# Fitting an antibody Fv to a glutaredoxin

The target, a Salisediminibacterium glutaredoxin: MISEPITVYISKGCPYCEKVIAHLEEHDATFQVKNVSEDDDAFKEWKSINPMGTPLTVKGDRQVLGFSAEKLDALI

The starting Fv: VH: EVQLQESGAELVRPGTSVKMSCKAAGYSFTDYDIGWVKQRPGHGLEWIGDIDPYFGKTNYNEKFKGKATLTADTSSSTAYMQLSSLTSEDSALYYCARALSPGSSQLDYWGQGTLVTVSA VL: DIVMTQSPASLSASVGETVTITCRASENIYFQLTWYQQKQGKSPQLLVYNGEFLLEGVPSRFSGSGSGTQFSLKINSLQPEDFGSYYCQHNGGTPLTFGTGTKLEIK

Here is the predicted structure of the unmutated complex.
Amino acid sequence: MISEPITVYISKGCPYCEKVIAHLEEHDATFQVKNVSEDDDAFKEWKSINPMGTPLTVKGDRQVLGFSAEKLDALI
Amino acid sequence: EVQLQESGAELVRPGTSVKMSCKAAGYSFTDYDIGWVKQRPGHGLEWIGDIDPYFGKTNYNEKFKGKATLTADTSSSTAYMQLSSLTSEDSALYYCARALSPGSSQLDYWGQGTLVTVSA
Amino acid sequence: DIVMTQSPASLSASVGETVTITCRASENIYFQLTWYQQKQGKSPQLLVYNGEFLLEGVPSRFSGSGSGTQFSLKINSLQPEDFGSYYCQHNGGTPLTFGTGTKLEIK
């Protein structure tokens, strides 16, 4: 079973985006960051998943909106 | 279901302070930020600031730094705003409102407003 | 601070008409705009978030569009309950400034 990639969708002026990224880095997670304000393809992806806010952390069918150490740890 | 109940109207004198409350019900209080908005008749809406009730982190509009102080009490699910050194410019209707979602700053559920009247 | 300018400041319309309210940002705010409705004597209510997304329960006759610095709120086939004030707000940084407002009155 191939592990699904983690993607963090961020936006300009996002107050919790840095906190999510720092948390994932501290736990040595592999992830990519996509900026939905500045990247049209990232915006289309995010819109299809959950356009209610950022940061949105996605792994397969699972998602975490905002910052929750417990919920983020469950993805790692 | 989600409800924000603000404290009653205040009639106060210049130079004093006032502290108003915003009691939340129907949701997990610590999961959503609380924003505060000022409305004066004919002046539209001004964002004062917001608070993350879980971490106690605050963001203020620079115009309101030193004027407004935002706090939260998680045990009573209540957010507070204190206004200091009151002047006639502080006479307004003050709303608290809950963020639309975790990680957002759009304001979905609004309280009924607290009217503050500053009178000599 | 990002200045949000709404046009028109006031508008008279009849039930059944279609109206458009505009909001202009002084700098690029991407999609990060919210529309609120405030009926006389009531608290504001969120209509549209992130430029185009309708909050659940908001009638489909409302639609938001635009990006960058130019945004619009369109109301098709006005109903009596649609009269009141409309405000935009950007959500892309501190401070979260509101637009100047548009008062929609019955003709």

The site combines helical residues Y16, K19, F43, W46 and K47, strand residue L65, and loops including S11–P15, V36–E38, P51–T54 and G66–F67. Binder residues carry HC (heavy chain) or LC (light chain), numbered sequentially along each chain; unprefixed residues are the target's. Every structure and outcome here is computed, and none is experimentally confirmed.

## HC G103L, LC F31I and LC G92S

Problem: Would swapping the starting design for this mutant improve predicted binding?

Solution: No, a large setback. Originally, LC F31 in CDR-L1 nestles against V36, S37, F43 and W46, while glycines in CDR-H3 and CDR-L3 skim the target. The mutant cannot be placed reliably, so neither its contacts nor the responsible mutation can be identified.

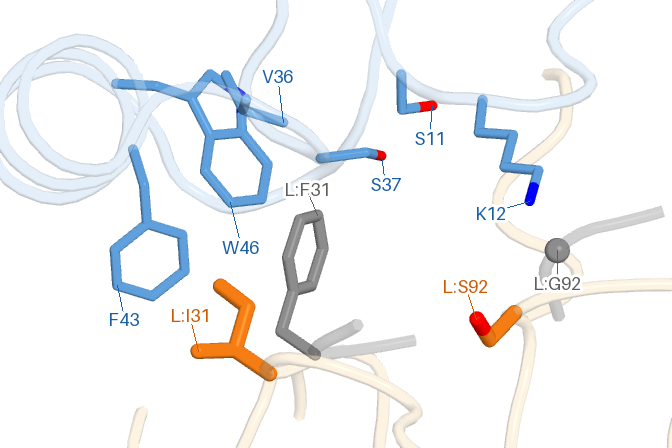
LC F31I and LC G92S near K12, V36, F43 and W46, with old side chains gray, new ones orange and target residues blue. Throughout, dashed lines are the polar contacts of just the one model drawn; the discussion ignores those that don't recur across predictions.

## HC K57L

Problem: Would you expect HC K57L to help this binder engage the target?

Solution: No, predicted engagement seems unaffected. This CDR-H2 lysine has no lasting contact, and leucine only grazes K19, suggesting a peripheral position. The starting design remains the running best.

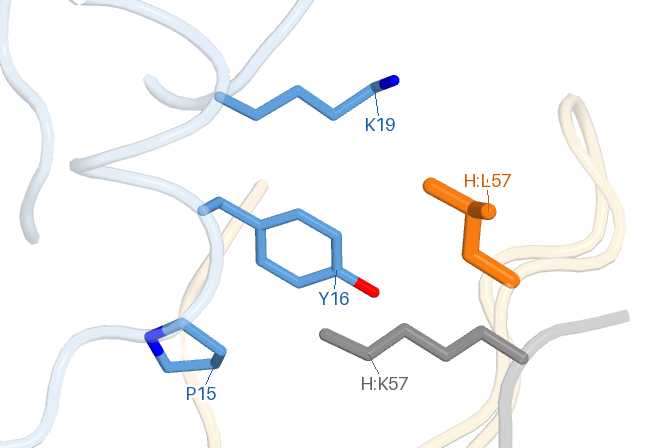
HC K57L with P15, Y16 and K19.

## HC D33F

Problem: Briefly: HC D33F and predicted binding?

Solution: It improves. The CDR-H1 aspartate hydrogen-bonds to Y16; phenylalanine instead rests against P15 and Y16, and HC F55 also gains contact with Y16. Covering these rings with nonpolar surface apparently outweighs the lost bond. This mutant becomes the running best.

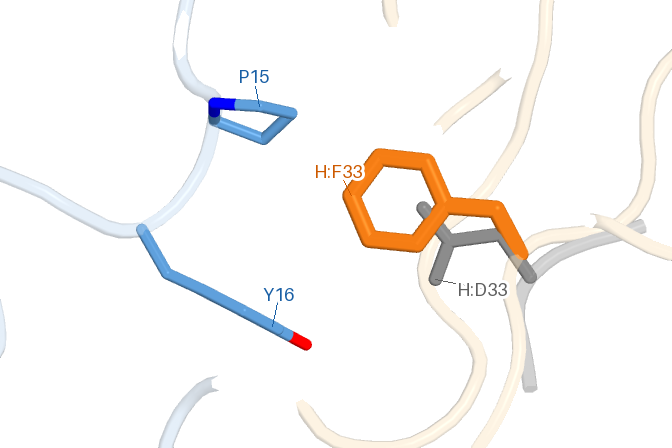
HC D33F with P15 and Y16.

## HC F33L, HC S101K and LC F53N

Problem: Does this combination leave predicted affinity intact?

Solution: No, it drops sharply, and no dependable pose emerges. The mutations replace the ring against P15 and Y16, a CDR-H3 serine bonded to the M52 backbone, and a CDR-L2 ring against F43, K47 and P51. Their separate effects are unresolved.

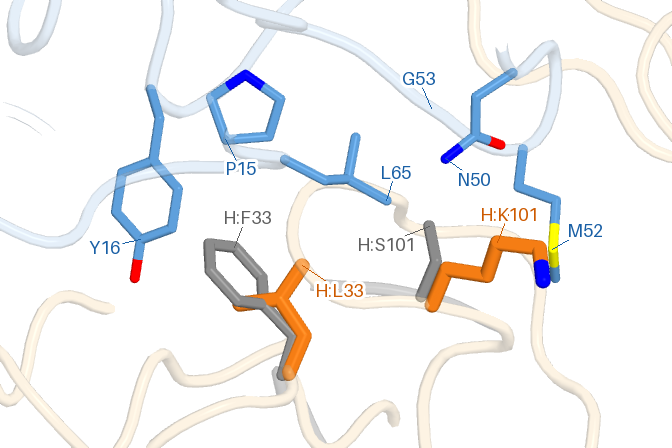
HC F33L and HC S101K, laid onto the earlier pose, with P15, Y16 and M52.

## HC S104T, LC Y30I and LC N91K

Problem: Would swapping the running best for this mutant improve modelled binding?

Solution: No, a major setback, with placement uncertain. LC Y30 normally lies along K12, S37 and E38, while HC S104 brushes M52 and LC N91 brushes K12. Losing the broad ring or putting lysine near K12 could each hurt.

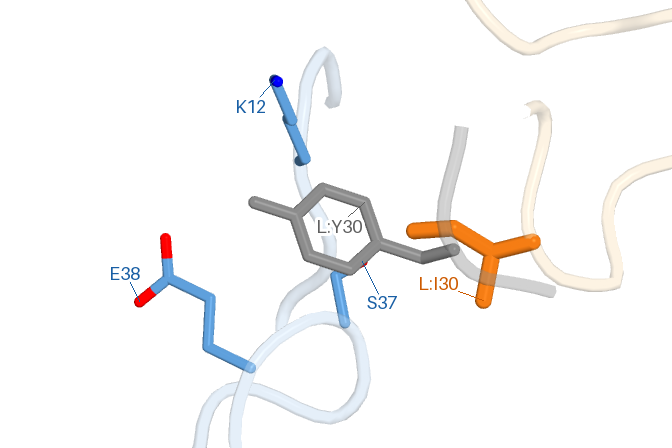
LC Y30I with K12, S37 and E38.

## HC D52I, HC L100I and HC S104L

Problem: Would you expect these mutations to help engagement?

Solution: No, they should hinder it severely. HC I52 touches Y16 without aspartate's hydrogen bond, HC I100 still meets M52, and HC L104 spreads across M52–T54 and L65. LC N50 gains a bond to the M52 backbone, but HC S101 loses its own; HC P102 leaves L65, and LC F53 leaves F43. The added bulk may displace established contacts.

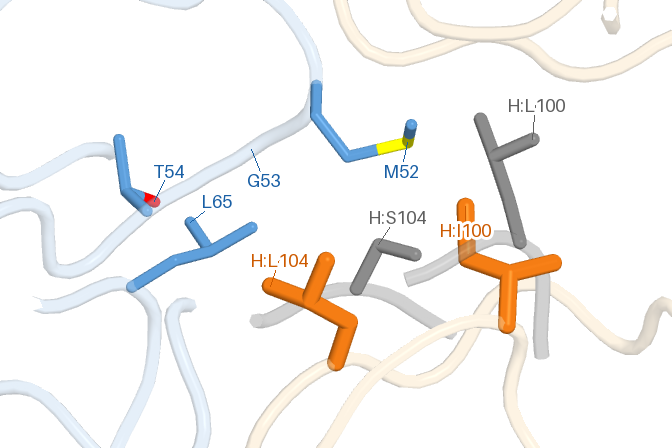
HC S104L and HC L100I with M52, G53, T54 and L65.

## HC Y54Q, HC G56I and LC G92V

Problem: In brief, what do these mutations do to predicted binding?

Solution: They improve it. In CDR-H2, HC Q54 hydrogen-bonds to Y16 where tyrosine had no stable contact, and HC I56, like glycine, has no consistent partner. LC V92 turns a glancing contact with K12 into packing, plausibly against the lysine's hydrocarbon stem. Credit cannot be divided, and all three enter the running best.

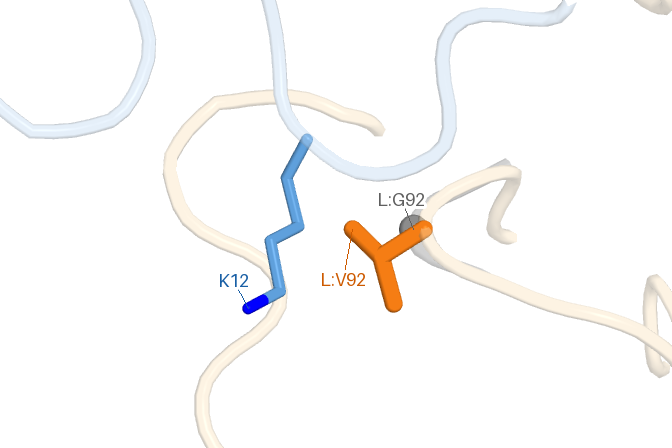
LC G92V with K12.

## HC L100F, HC P102I and HC G103L

Problem: Do these CDR-H3 mutations leave computed affinity intact?

Solution: No, it falls steeply. HC I102 adds M52 and G53 to proline's L65 contact, but HC F100 only skims Y16 and M52, loosening leucine's hold on the methionine. HC L103 merely grazes T54. Packing by HC D52 and HC F55 against Y16 disappears, as does the HC Q54 bond, suggesting that a bulkier loop unsettles CDR-H2.

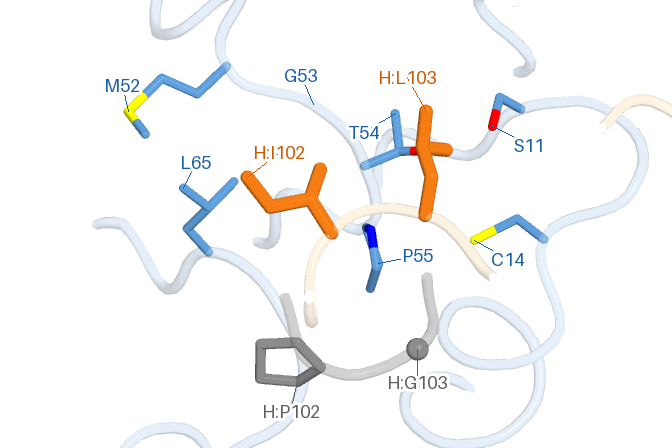
HC P102I and HC G103L with M52, G53, T54 and L65, the old binder laid onto the new pose.

## HC S101P

Problem: Would swapping the running best for the HC S101P mutant improve predicted binding?

Solution: No, a large setback. Serine touches M52 and hydrogen-bonds to its backbone; proline only brushes M52, G53 and L65, and LC F53 loses F43. Proline lacks both a hydroxyl and a backbone NH, so the missing bond is a likely cause, perhaps alongside altered loop shape.

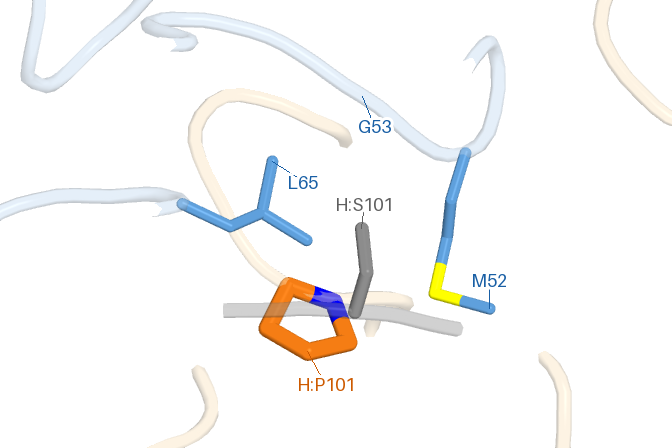
HC S101P with M52, G53 and L65.

## HC F33L

Problem: Would you expect HC F33L alone to help engagement?

Solution: No, modelled engagement seems unaffected. Leucine keeps P15 but gives up Y16, as do HC Q54 and HC F55, while HC G103 gains a backbone hydrogen bond with T54. These changes may offset each other, and hydrophobic character seems to matter more here than aromaticity. The running best keeps phenylalanine.

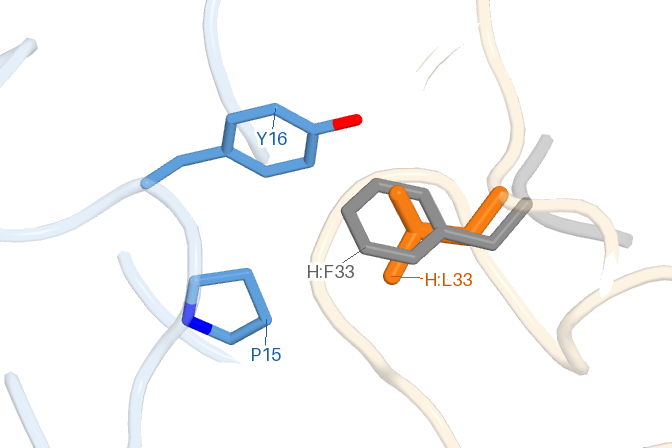
HC F33L with P15 and Y16.

## HC F55D, HC P102Y and LC N91D

Problem: Briefly: this combination and predicted binding?

Solution: It is impaired. HC D55 trades phenylalanine's contacts with Y16, K19 and F67 for a salt bridge to K19. HC Y102 reaches Y16, G66 and F67 instead of L65, and LC D91 still only skims K12 and G13. HC Q54 and HC S101 lose their hydrogen bonds, and HC D52 its packing against Y16. The new contacts apparently cannot compensate.

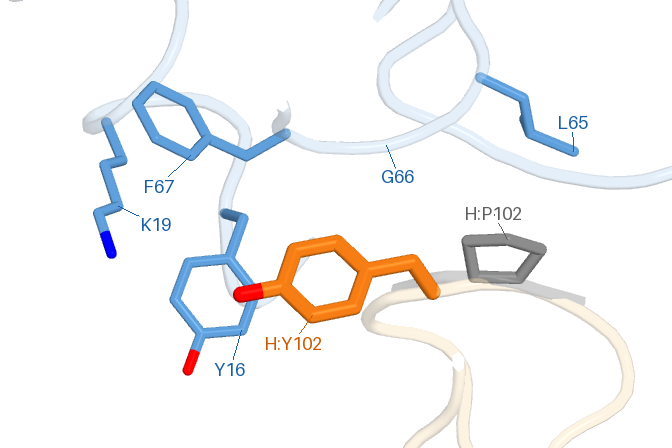
HC P102Y with Y16, L65, G66 and F67.

## HC G103T

Problem: Does HC G103T leave predicted affinity intact?

Solution: No, it drops sharply. Glycine lightly touches P15, Y16 and T54. Threonine bonds to the T54 backbone and presses against P55 and G66, while HC Q54 loses its bond to Y16. Despite the added contacts, a branched side chain may crowd this spot or strain the loop.

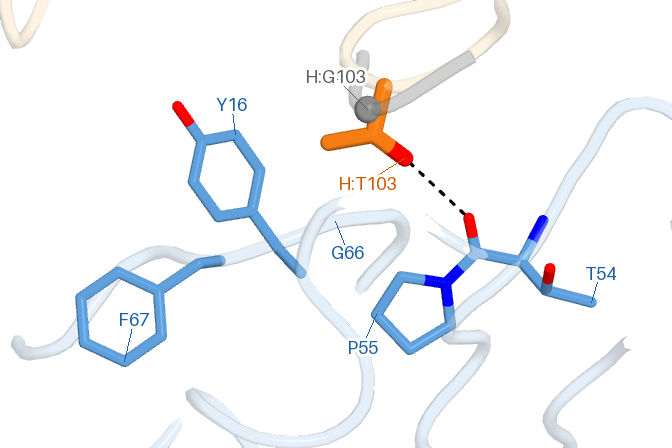
HC G103T with Y16, T54, P55 and G66.

## HC G103A

Problem: Would swapping the running best for the HC G103A mutant improve modelled binding?

Solution: No, a setback, though milder than threonine's. Alanine meets G53, T54 and L65 and forms a backbone hydrogen bond with T54. The HC Q54 bond disappears again, but HC F33L tolerates that loss, so contacts alone do not explain the result. Glycine's small size or flexibility probably matters.

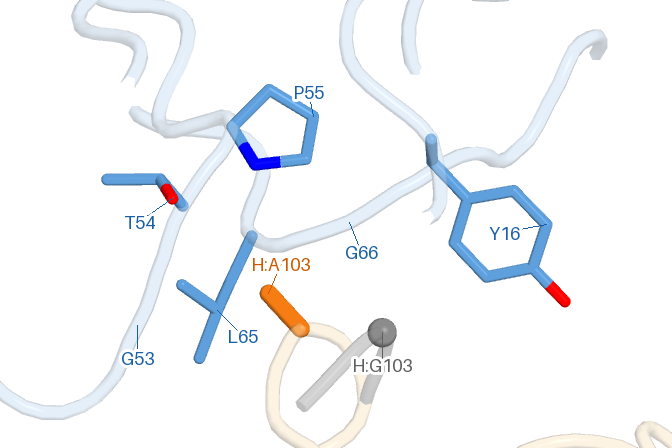
HC G103A with G53, T54 and L65.

## HC S105V

Problem: Would you expect HC S105V to help engagement?

Solution: Yes, it should help. Serine and valine both just brush P15, so the contacts offer no explanation; valine might steady CDR-H3. This mutant becomes the running best.

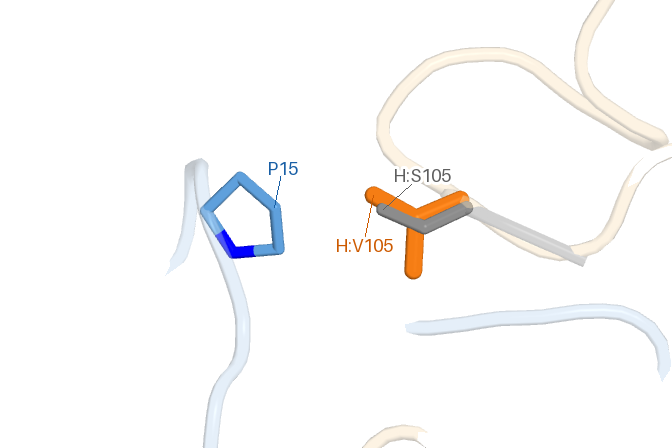
HC S105V with P15.

## HC D52A, LC F31Y and LC Y49L

Problem: In brief, what do these mutations do to predicted binding?

Solution: They impair it greatly. HC A52 only grazes Y16, losing aspartate's bond, and the HC Q54 bond goes too. LC Y31 bonds to D40 and keeps F43 but leaves V36, S37 and W46. In the framework, LC L49 skims P51 and M52, where tyrosine sat firmly against M52. Any of these losses could contribute, and the running best stands.

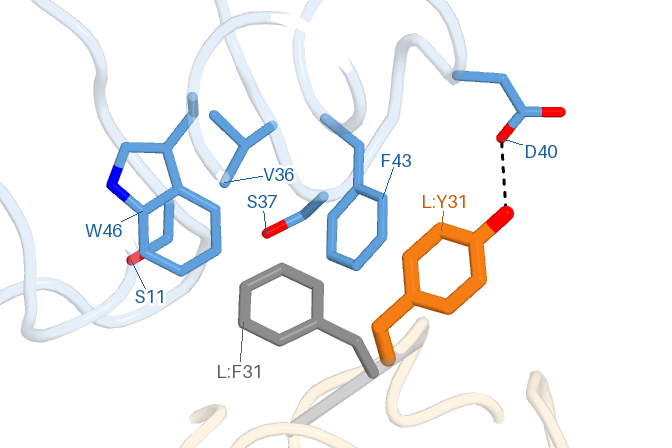
LC F31Y with V36, S37, D40, F43 and W46.

## What this target wants

The best design carries HC D33F, HC Y54Q, HC G56I, HC S105V and LC G92V. It is predicted to bind far better than the start, with a confidently modelled interface.

Its sequence: VH: EVQLQESGAELVRPGTSVKMSCKAAGYSFTDYFIGWVKQRPGHGLEWIGDIDPQFIKTNYNEKFKGKATLTADTSSSTAYMQLSSLTSEDSALYYCARALSPGSVQLDYWGQGTLVTVSA VL: DIVMTQSPASLSASVGETVTITCRASENIYFQLTWYQQKQGKSPQLLVYNGEFLLEGVPSRFSGSGSGTQFSLKINSLQPEDFGSYYCQHNVGTPLTFGTGTKLEIK

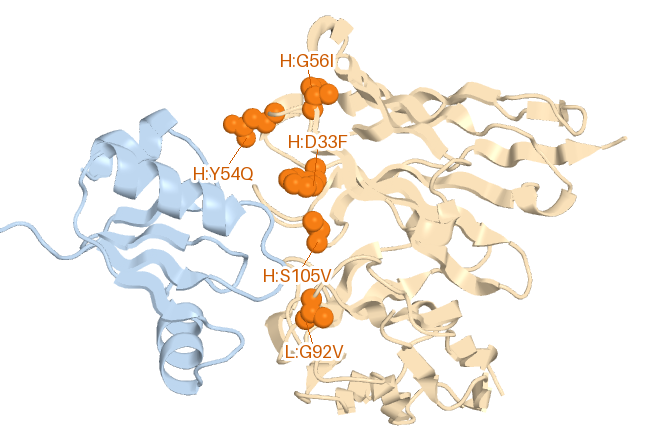
The final complex, with the target pale blue, the binder pale orange and side chains that differ from the start as orange spheres.

The predictions favor surrounding P15 and Y16 with a hydrophobic residue at HC 33, a ring at HC 55 that also reaches K19 and F67, and hydrogen-bonding partners at HC 52 and HC 54. M52 sits against HC L100 and LC Y49, with HC S101 bonded to its backbone. Glycine is preferred at HC 103, and valine over serine at HC 105.

In the light chain, the best model keeps aromatics at LC 30, LC 31 and LC 53, covering K12, V36–E38, F43, W46, K47 and P51, with LC V92 against K12. LC Q32 bonds to S37 and the K12 backbone, LC N50 bonds to the P51 backbone, and LC E52 pairs with K47. None of these light-chain positions is tested alone.

The predictions argue against proline at HC 101, side chains at HC 103, and combinations that trade established packing and hydrogen bonds for extra bulk in CDR-H3.